Student: The target is a bacterial PhnB-like domain-containing protein: MTVRITPHLAFNGTCRDAFAFYAEVLGGEITLMMTHGESPMTDQFPPEWADAVLHATLTLDRGEISGADAPPEIYAKPAGTTVTLTFDDRDEAERVFTALAKGGSIYLDFAETFWSKGFGMCTDRYDQHWMINTVGEM

The starting binder is a nanobody, numbered sequentially: QVQLQESGGGLVQPGGSLRLSCAASGSISSSDPVGWYRQAPGKQREPVAISDLEGTTKYAEPVKGRFTISRDNAQNKVYLQMNSLKPEDTAVYYCWLFQIGSIRLSWGQGTQVTVSS

Predicted structure:
Amino acid sequence: MTVRITPHLAFNGTCRDAFAFYAEVLGGEITLMMTHGESPMTDQFPPEWADAVLHATLTLDRGEISGADAPPEIYAKPAGTTVTLTFDDRDEAERVFTALAKGGSIYLDFAETFWSKGFGMCTDRYDQHWMINTVGEM
Amino acid sequence: QVQLQESGGGLVQPGGSLRLSCAASGSISSSDPVGWYRQAPGKQREPVAISDLEGTTKYAEPVKGRFTISRDNAQNKVYLQMNSLKPEDTAVYYCWLFQIGSIRLSWGQGTQVTVSS
Repeated sequence: MTVRITPHLAFNGTCRDAFAFYAEVLGGEITLMMTHGESPMTDQFPPEWADAVLHATLTLDRGEISGADAPPEIYAKPAGTTVTLTFDDRDEAERVFTALAKGGSIYLDFAETFWSKGFGMCTDRYDQHWMINTVGEM
Repeated sequence: QVQLQESGGGLVQPGGSLRLSCAASGSISSSDPVGWYRQAPGKQREPVAISDLEGTTKYAEPVKGRFTISRDNAQNKVYLQMNSLKPEDTAVYYCWLFQIGSIRLSWGQGTQVTVSS
């Protein structure tokens, strides 16, 4: 099977700021940042949408995260889906969790659990939901 | 809250085998961590085996190579296959389940395993 999975995150005008934040927290590279004003379809949108993100890609060591600004009539606050980030290093996982949770909310604070040396669940300041896990031995 | 019920314990001779089963009263998501703990007389409860949210299995050092955790999510069951049993494996064995969606930990009532000649 050759299918690939890429999380695609929806934003309400904050995609550029969110992806800059994710690049700082996670590392990696923003390999695409295209606005509506830069697209071949720029004449089909109101001028005030010129800076809205049509598509963004953050490329990481082992995957990608994509996102875009949804029009107001389509945008819904994310719910029911969570992106899981799994780290080999607990200290790195804790730093990422803490950074993502800043300005957001914590559902389960980062700590050792019955199955993980470090696990936490949060919503970031852009309303995206995260689980942070650590690989490791018992 | 999901109810957990262990079964399959009993008395077995050293070197024997037992298969513990843990039945859940409701649906188990394939992403929900599950595992087994045990408590020997006069000792603290200790971990035995884990199947984490990504399906990776982990084992305590004393049981590696002898015990195998598995799950049947369609039947809402978790298993612990215990081979080459030793007297030091004598304990009450508890299954546990963590439901990530509701942030809820459930424990079973325990099943006694006694390894003795």

Tutor: Every structure here is a prediction, and every binding outcome is computed from those structures rather than measured.

Student: The first step changes the binder's Y to F at position 59 and I to R at position 100. Y59 grazes target M138, and I100 rests against target M121 and M131. Would predicted binding get stronger?

Tutor: No, it would weaken sharply, leaving no reliable pose. A charge probably suits those methionines poorly, though neither edit is tested alone. The starting sequence remains the working design.

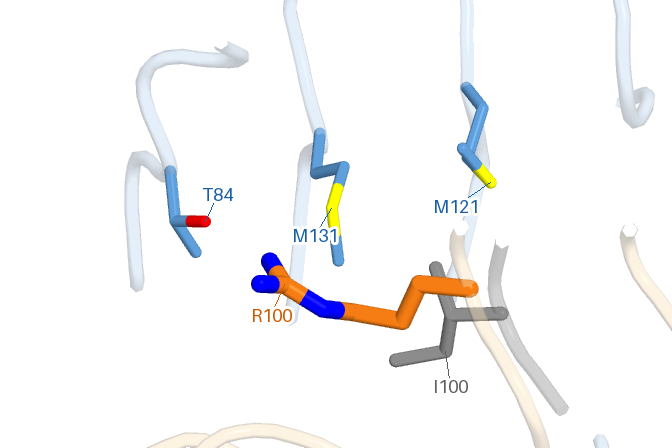
Position 100, I to R, near target T84, M121 and M131, with old side chains gray, new ones orange and target residues blue. Dashes in these pictures mark polar contacts in a single prediction; the text follows the consensus of the predictions, so the two can differ.

Student: Next come P to V at position 33 and L to N at position 53. P33 touches target W115; L53 touches target F119, M131 and N133. Is predicted binding lower or higher?

Tutor: Much lower, with no dependable placement. Asparagine may be too polar for that largely greasy patch, or proline's rigidity may matter.

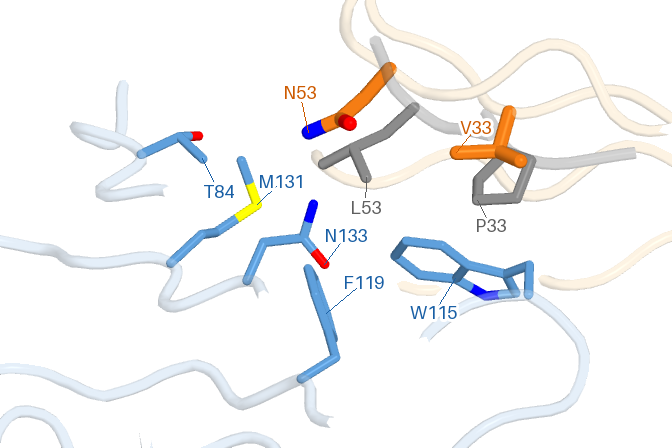
L to N at 53 and P to V at 33, near target W115, F119, M131 and N133.

Student: Take K to F at position 58 and Y to I at position 59. K58 hydrogen-bonds to the target backbone at W115 and G136 and touches G136 and M138, which Y59 also brushes. How well does this bind?

Tutor: Probably about as well as before. F58 lies along target V135 through M138, and I59 still grazes M138. The added packing may offset losing the hydrogen bonds and the salt bridge from binder K64 to target E137. The working design stays.

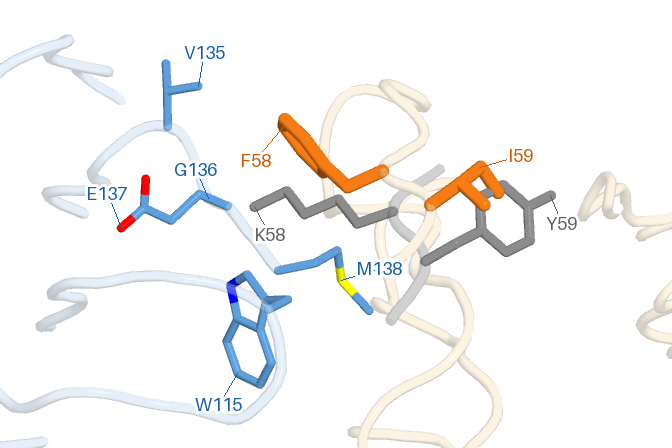
K to F at 58 and Y to I at 59, beside target W115 and V135 through M138.

Student: Consider I to T at position 50, L to N at position 53 and Y to F at position 59. I50 contacts target W115 and M138, L53 the target's F119 patch, and Y59 just reaches target M138. Is the predicted effect on affinity positive, negative or null?

Tutor: Strongly negative, and the pose becomes uncertain. Two hydrophobic contacts turn polar together, a plausible cause.

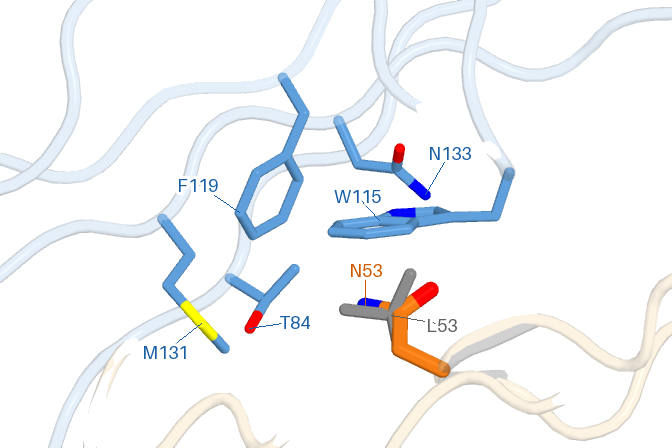
L to N at 53, overlaid on the working design's pose, near target F119, M131 and N133.

Student: Say what P to I at position 33 and K to N at position 58 do to the interaction. P33 sits against target W115, whose backbone K58 bonds to.

Tutor: They are predicted to loosen it greatly, and no convincing complex emerges. Losing lysine is tolerated in the third step, so I suspect the proline edit, without excluding asparagine.

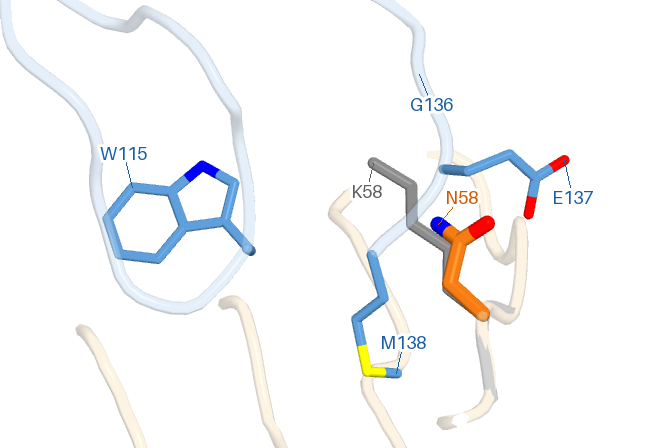
K to N at 58, overlaid on the working design's pose, near target W115, G136 and M138.

Student: With P to L at position 33, against target W115, and Y to R at position 59, at the edge of target M138, would modelled binding strengthen?

Tutor: No, it would fall steeply, without a trustworthy pose. Every proline replacement so far fares badly, suggesting its compact ring fits CDR1 here, but each has a companion edit.

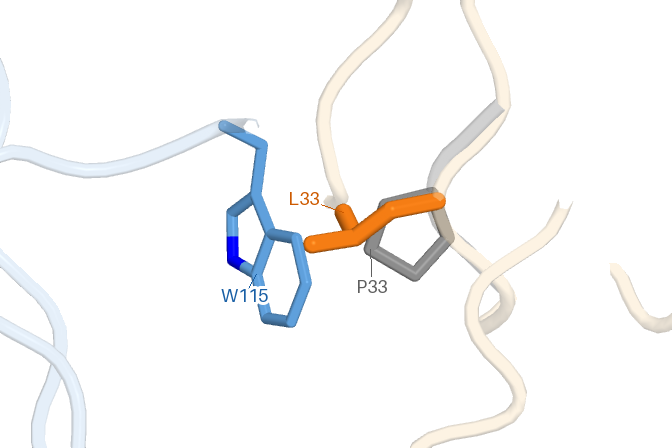
P to L at 33, overlaid on the working design's pose, beside target W115.

Student: In CDR3, take F to I at position 98 and I to L at position 100. F98 meets target W115, and I100 the target methionines 121 and 131. Is predicted binding lower or higher?

Tutor: Far lower; the binder has no clear placement. Both stay hydrophobic, so shape may matter, perhaps an aromatic ring against the tryptophan.

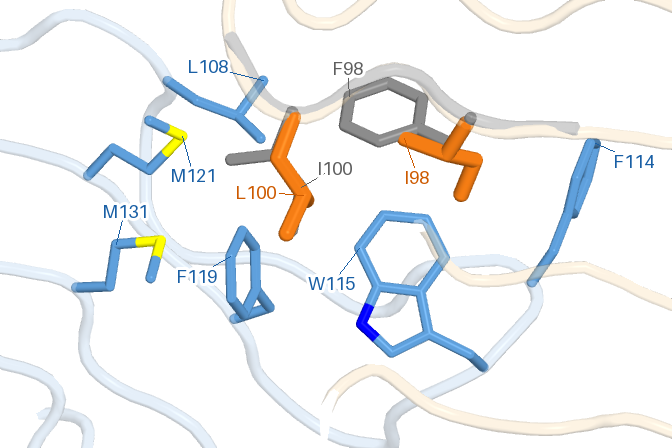
F to I at 98 and I to L at 100, overlaid on the working design's pose, near target F114, W115, M121 and M131.

Student: Now Y to F at position 59, I to P at position 100 and L to R at position 105. The old residues touch the target at M138 (lightly), M121 and M131, and F114, respectively. How well does this bind?

Tutor: Probably far less well, with the pose unresolved. Proline could distort CDR3, and arginine puts charge where leucine covers an aromatic ring.

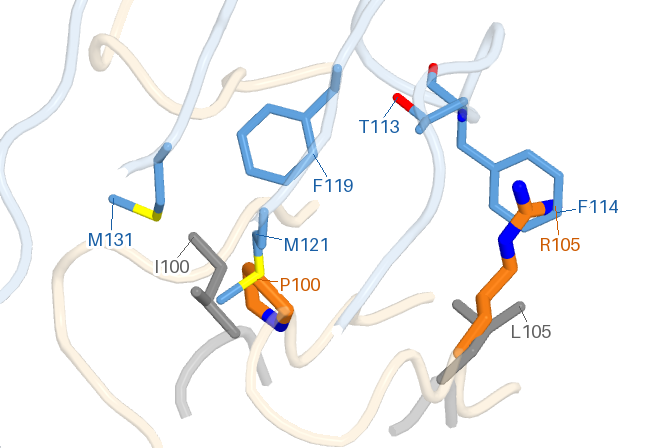
L to R at 105 and I to P at 100, overlaid on the working design's pose, near target F114, M121 and M131.

Student: What about K to L at position 58 and I to L at position 103? K58 bonds to the target backbone at W115 and G136; I103 touches target Y107. Is the predicted effect positive, negative or null?

Tutor: Positive, so both edits enter the working design. L58 keeps contact with target G136 and M138, while L103 touches target Y107 and adds L108. That packing may outweigh the lost hydrogen bonds and the loss of binder K64's salt bridge.

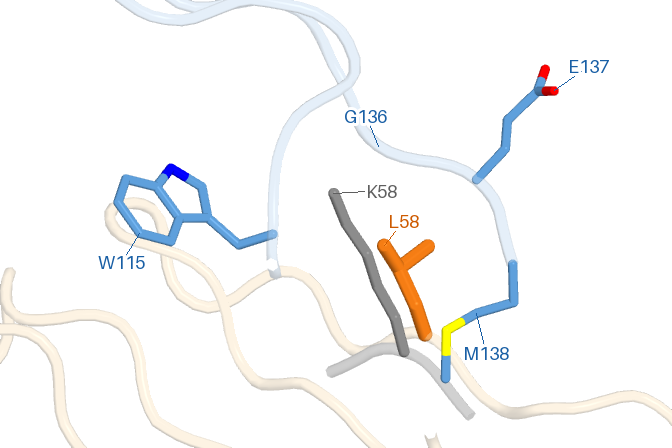
K to L at 58, near target W115, G136, E137 and M138.

Student: Say what I to V at position 50, D to Y at position 52 and F to Y at position 98 do. All three old residues touch target W115, and I50 also target M138.

Tutor: They loosen the modelled interaction drastically, leaving no credible pose. Reshaping three neighbors of one tryptophan may spoil its pocket.

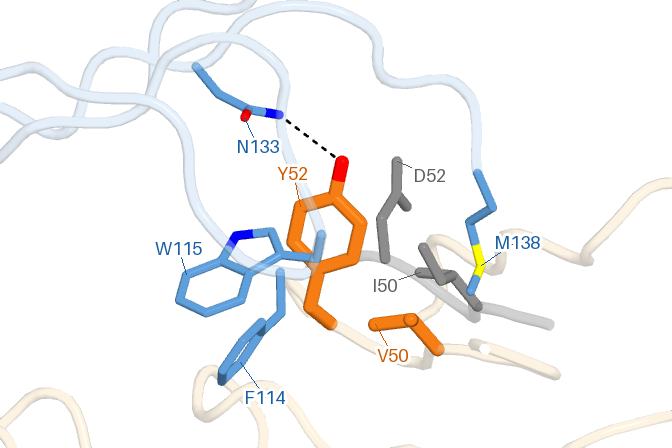
D to Y at 52 and I to V at 50, near target F114, W115, N133 and M138.

Student: Suppose Y to L at position 59, which skims target M138, and L to M at position 103, which contacts target Y107 and L108. Would predicted binding get stronger?

Tutor: No, it would weaken greatly. Both new residues keep the same partners, so the contacts don't explain it.

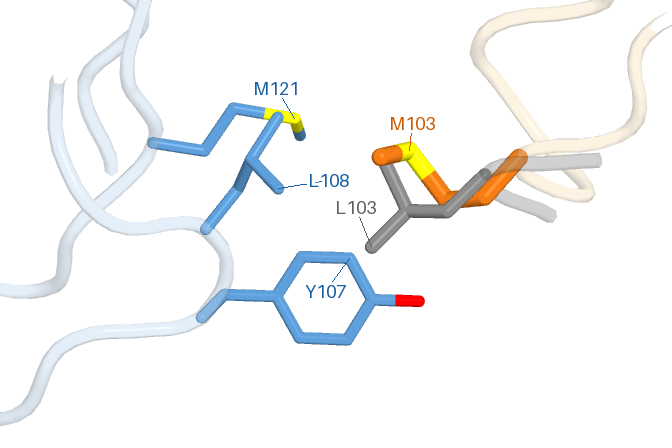
L to M at 103, beside target Y107, L108 and M121.

Student: Next are L to Y at position 53 and L to H at position 105. In the working design, L53 touches target N133 and L105 target F114. Is predicted binding lower or higher?

Tutor: Much lower, and the placement is unreliable. Tyrosine may be too bulky, or histidine too polar.

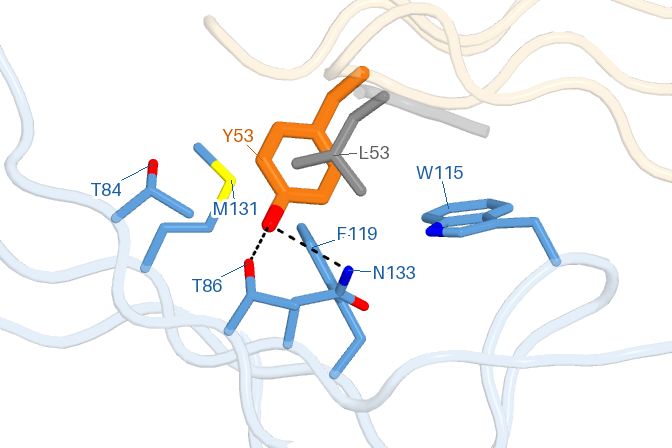
L to Y at 53, near target T86, W115, F119, M131 and N133.

Student: After L to R at position 58, against target G136 and M138, and I to L at position 100, against target M121 and M131, how well does it bind?

Tutor: Probably less well. R58 hydrogen-bonds to the target backbone at W115 and G136, but L100 leaves the methionines for target W115 and F119. Although binder L53 picks up target M131, that shift may be the cost.

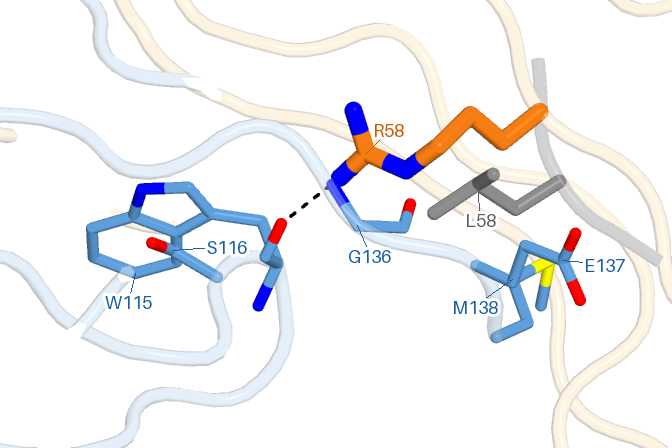
L to R at 58, near target W115, S116, G136 and M138.

Student: Take I to F at position 50, Y to R at position 59 and W to I at position 96. I50 touches target W115 and M138, Y59 grazes M138, and W96 touches target F114 and W115. Is the predicted effect positive, negative or null?

Tutor: Positive, and all three join the working design. F50 contacts target F114 and M138, I96 keeps F114, and R59 hardly reaches M138. Binder P33 and F98 gain target F114, while binder W107 loses it and L103 loses target L108. Shrinking position 96 may make room for the new ring, though no edit is isolated.

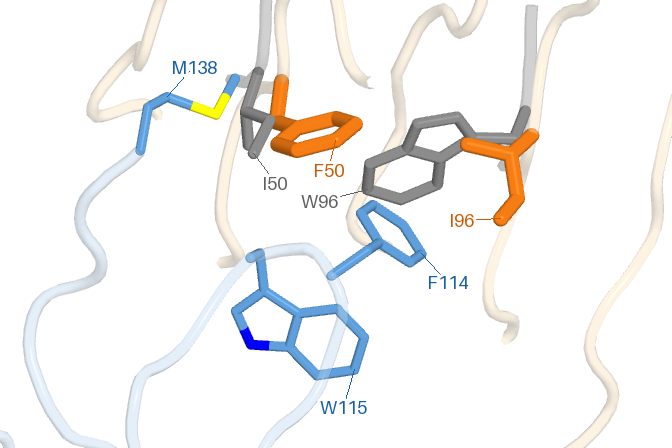
I to F at 50 and W to I at 96, around target F114, W115 and M138.

Student: Say what L to K at position 58 and L to I at position 103 do. L58 now lies along target G136 through M138, and L103 touches target Y107 and M121.

Tutor: They tighten the predicted interaction and are kept. K58 hydrogen-bonds to target G136's backbone, and I103 adds target L108. Binder F50 and L53 gain target W115, and F50 also G136. This reverses an earlier favorable step, so these preferences apparently depend on the surrounding residues.

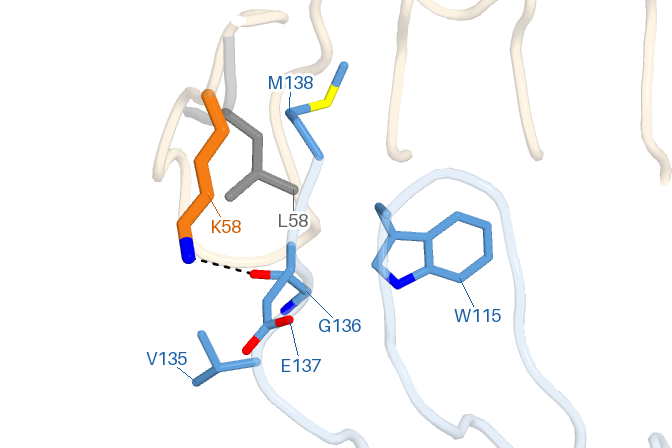
L to K at 58, near target W115 and V135 through M138.

Student: Which design is best overall?

Tutor: This last one, with a confidently modelled interface and far better predicted binding than the start: QVQLQESGGGLVQPGGSLRLSCAASGSISSSDPVGWYRQAPGKQREPVAFSDLEGTTKRAEPVKGRFTISRDNAQNKVYLQMNSLKPEDTAVYYCILFQIGSIRLSWGQGTQVTVSS

It differs from the start only by F50, R59 and I96.

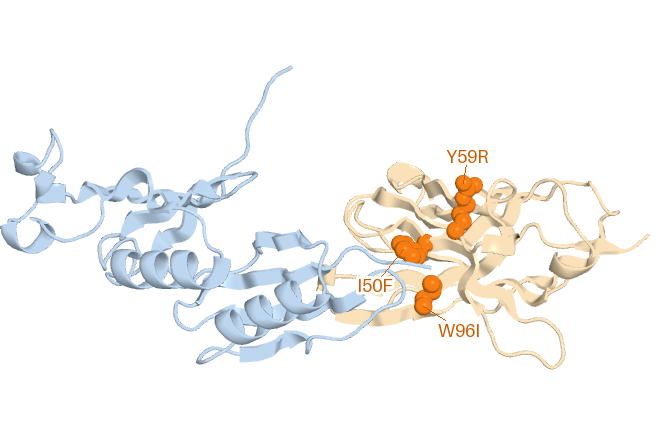
The final complex, target pale blue and binder pale orange, with side chains that differ from the start as orange spheres.

Student: What does this target want from a binder?

Tutor: The predictions favor a hydrophobic cradle for the target's loop residues F114 and W115: proline at binder position 33, phenylalanine at 50 and 98, and aliphatic side chains at 96 and 105, with D52 alongside. On the target's strands, they favor binder L53 against F119 and N133, I100 against M121 and M131, and I103 against Y107 and L108. Binder E54 supplies a hydrogen bond to target T86, and K58 one to target G136's backbone, though 58 also tolerates hydrophobic residues.

The predictions discourage replacing binder P33, F98 or I100, and putting polar or charged side chains at 53 or 105. All edits come in combinations, so each individual preference remains an inference.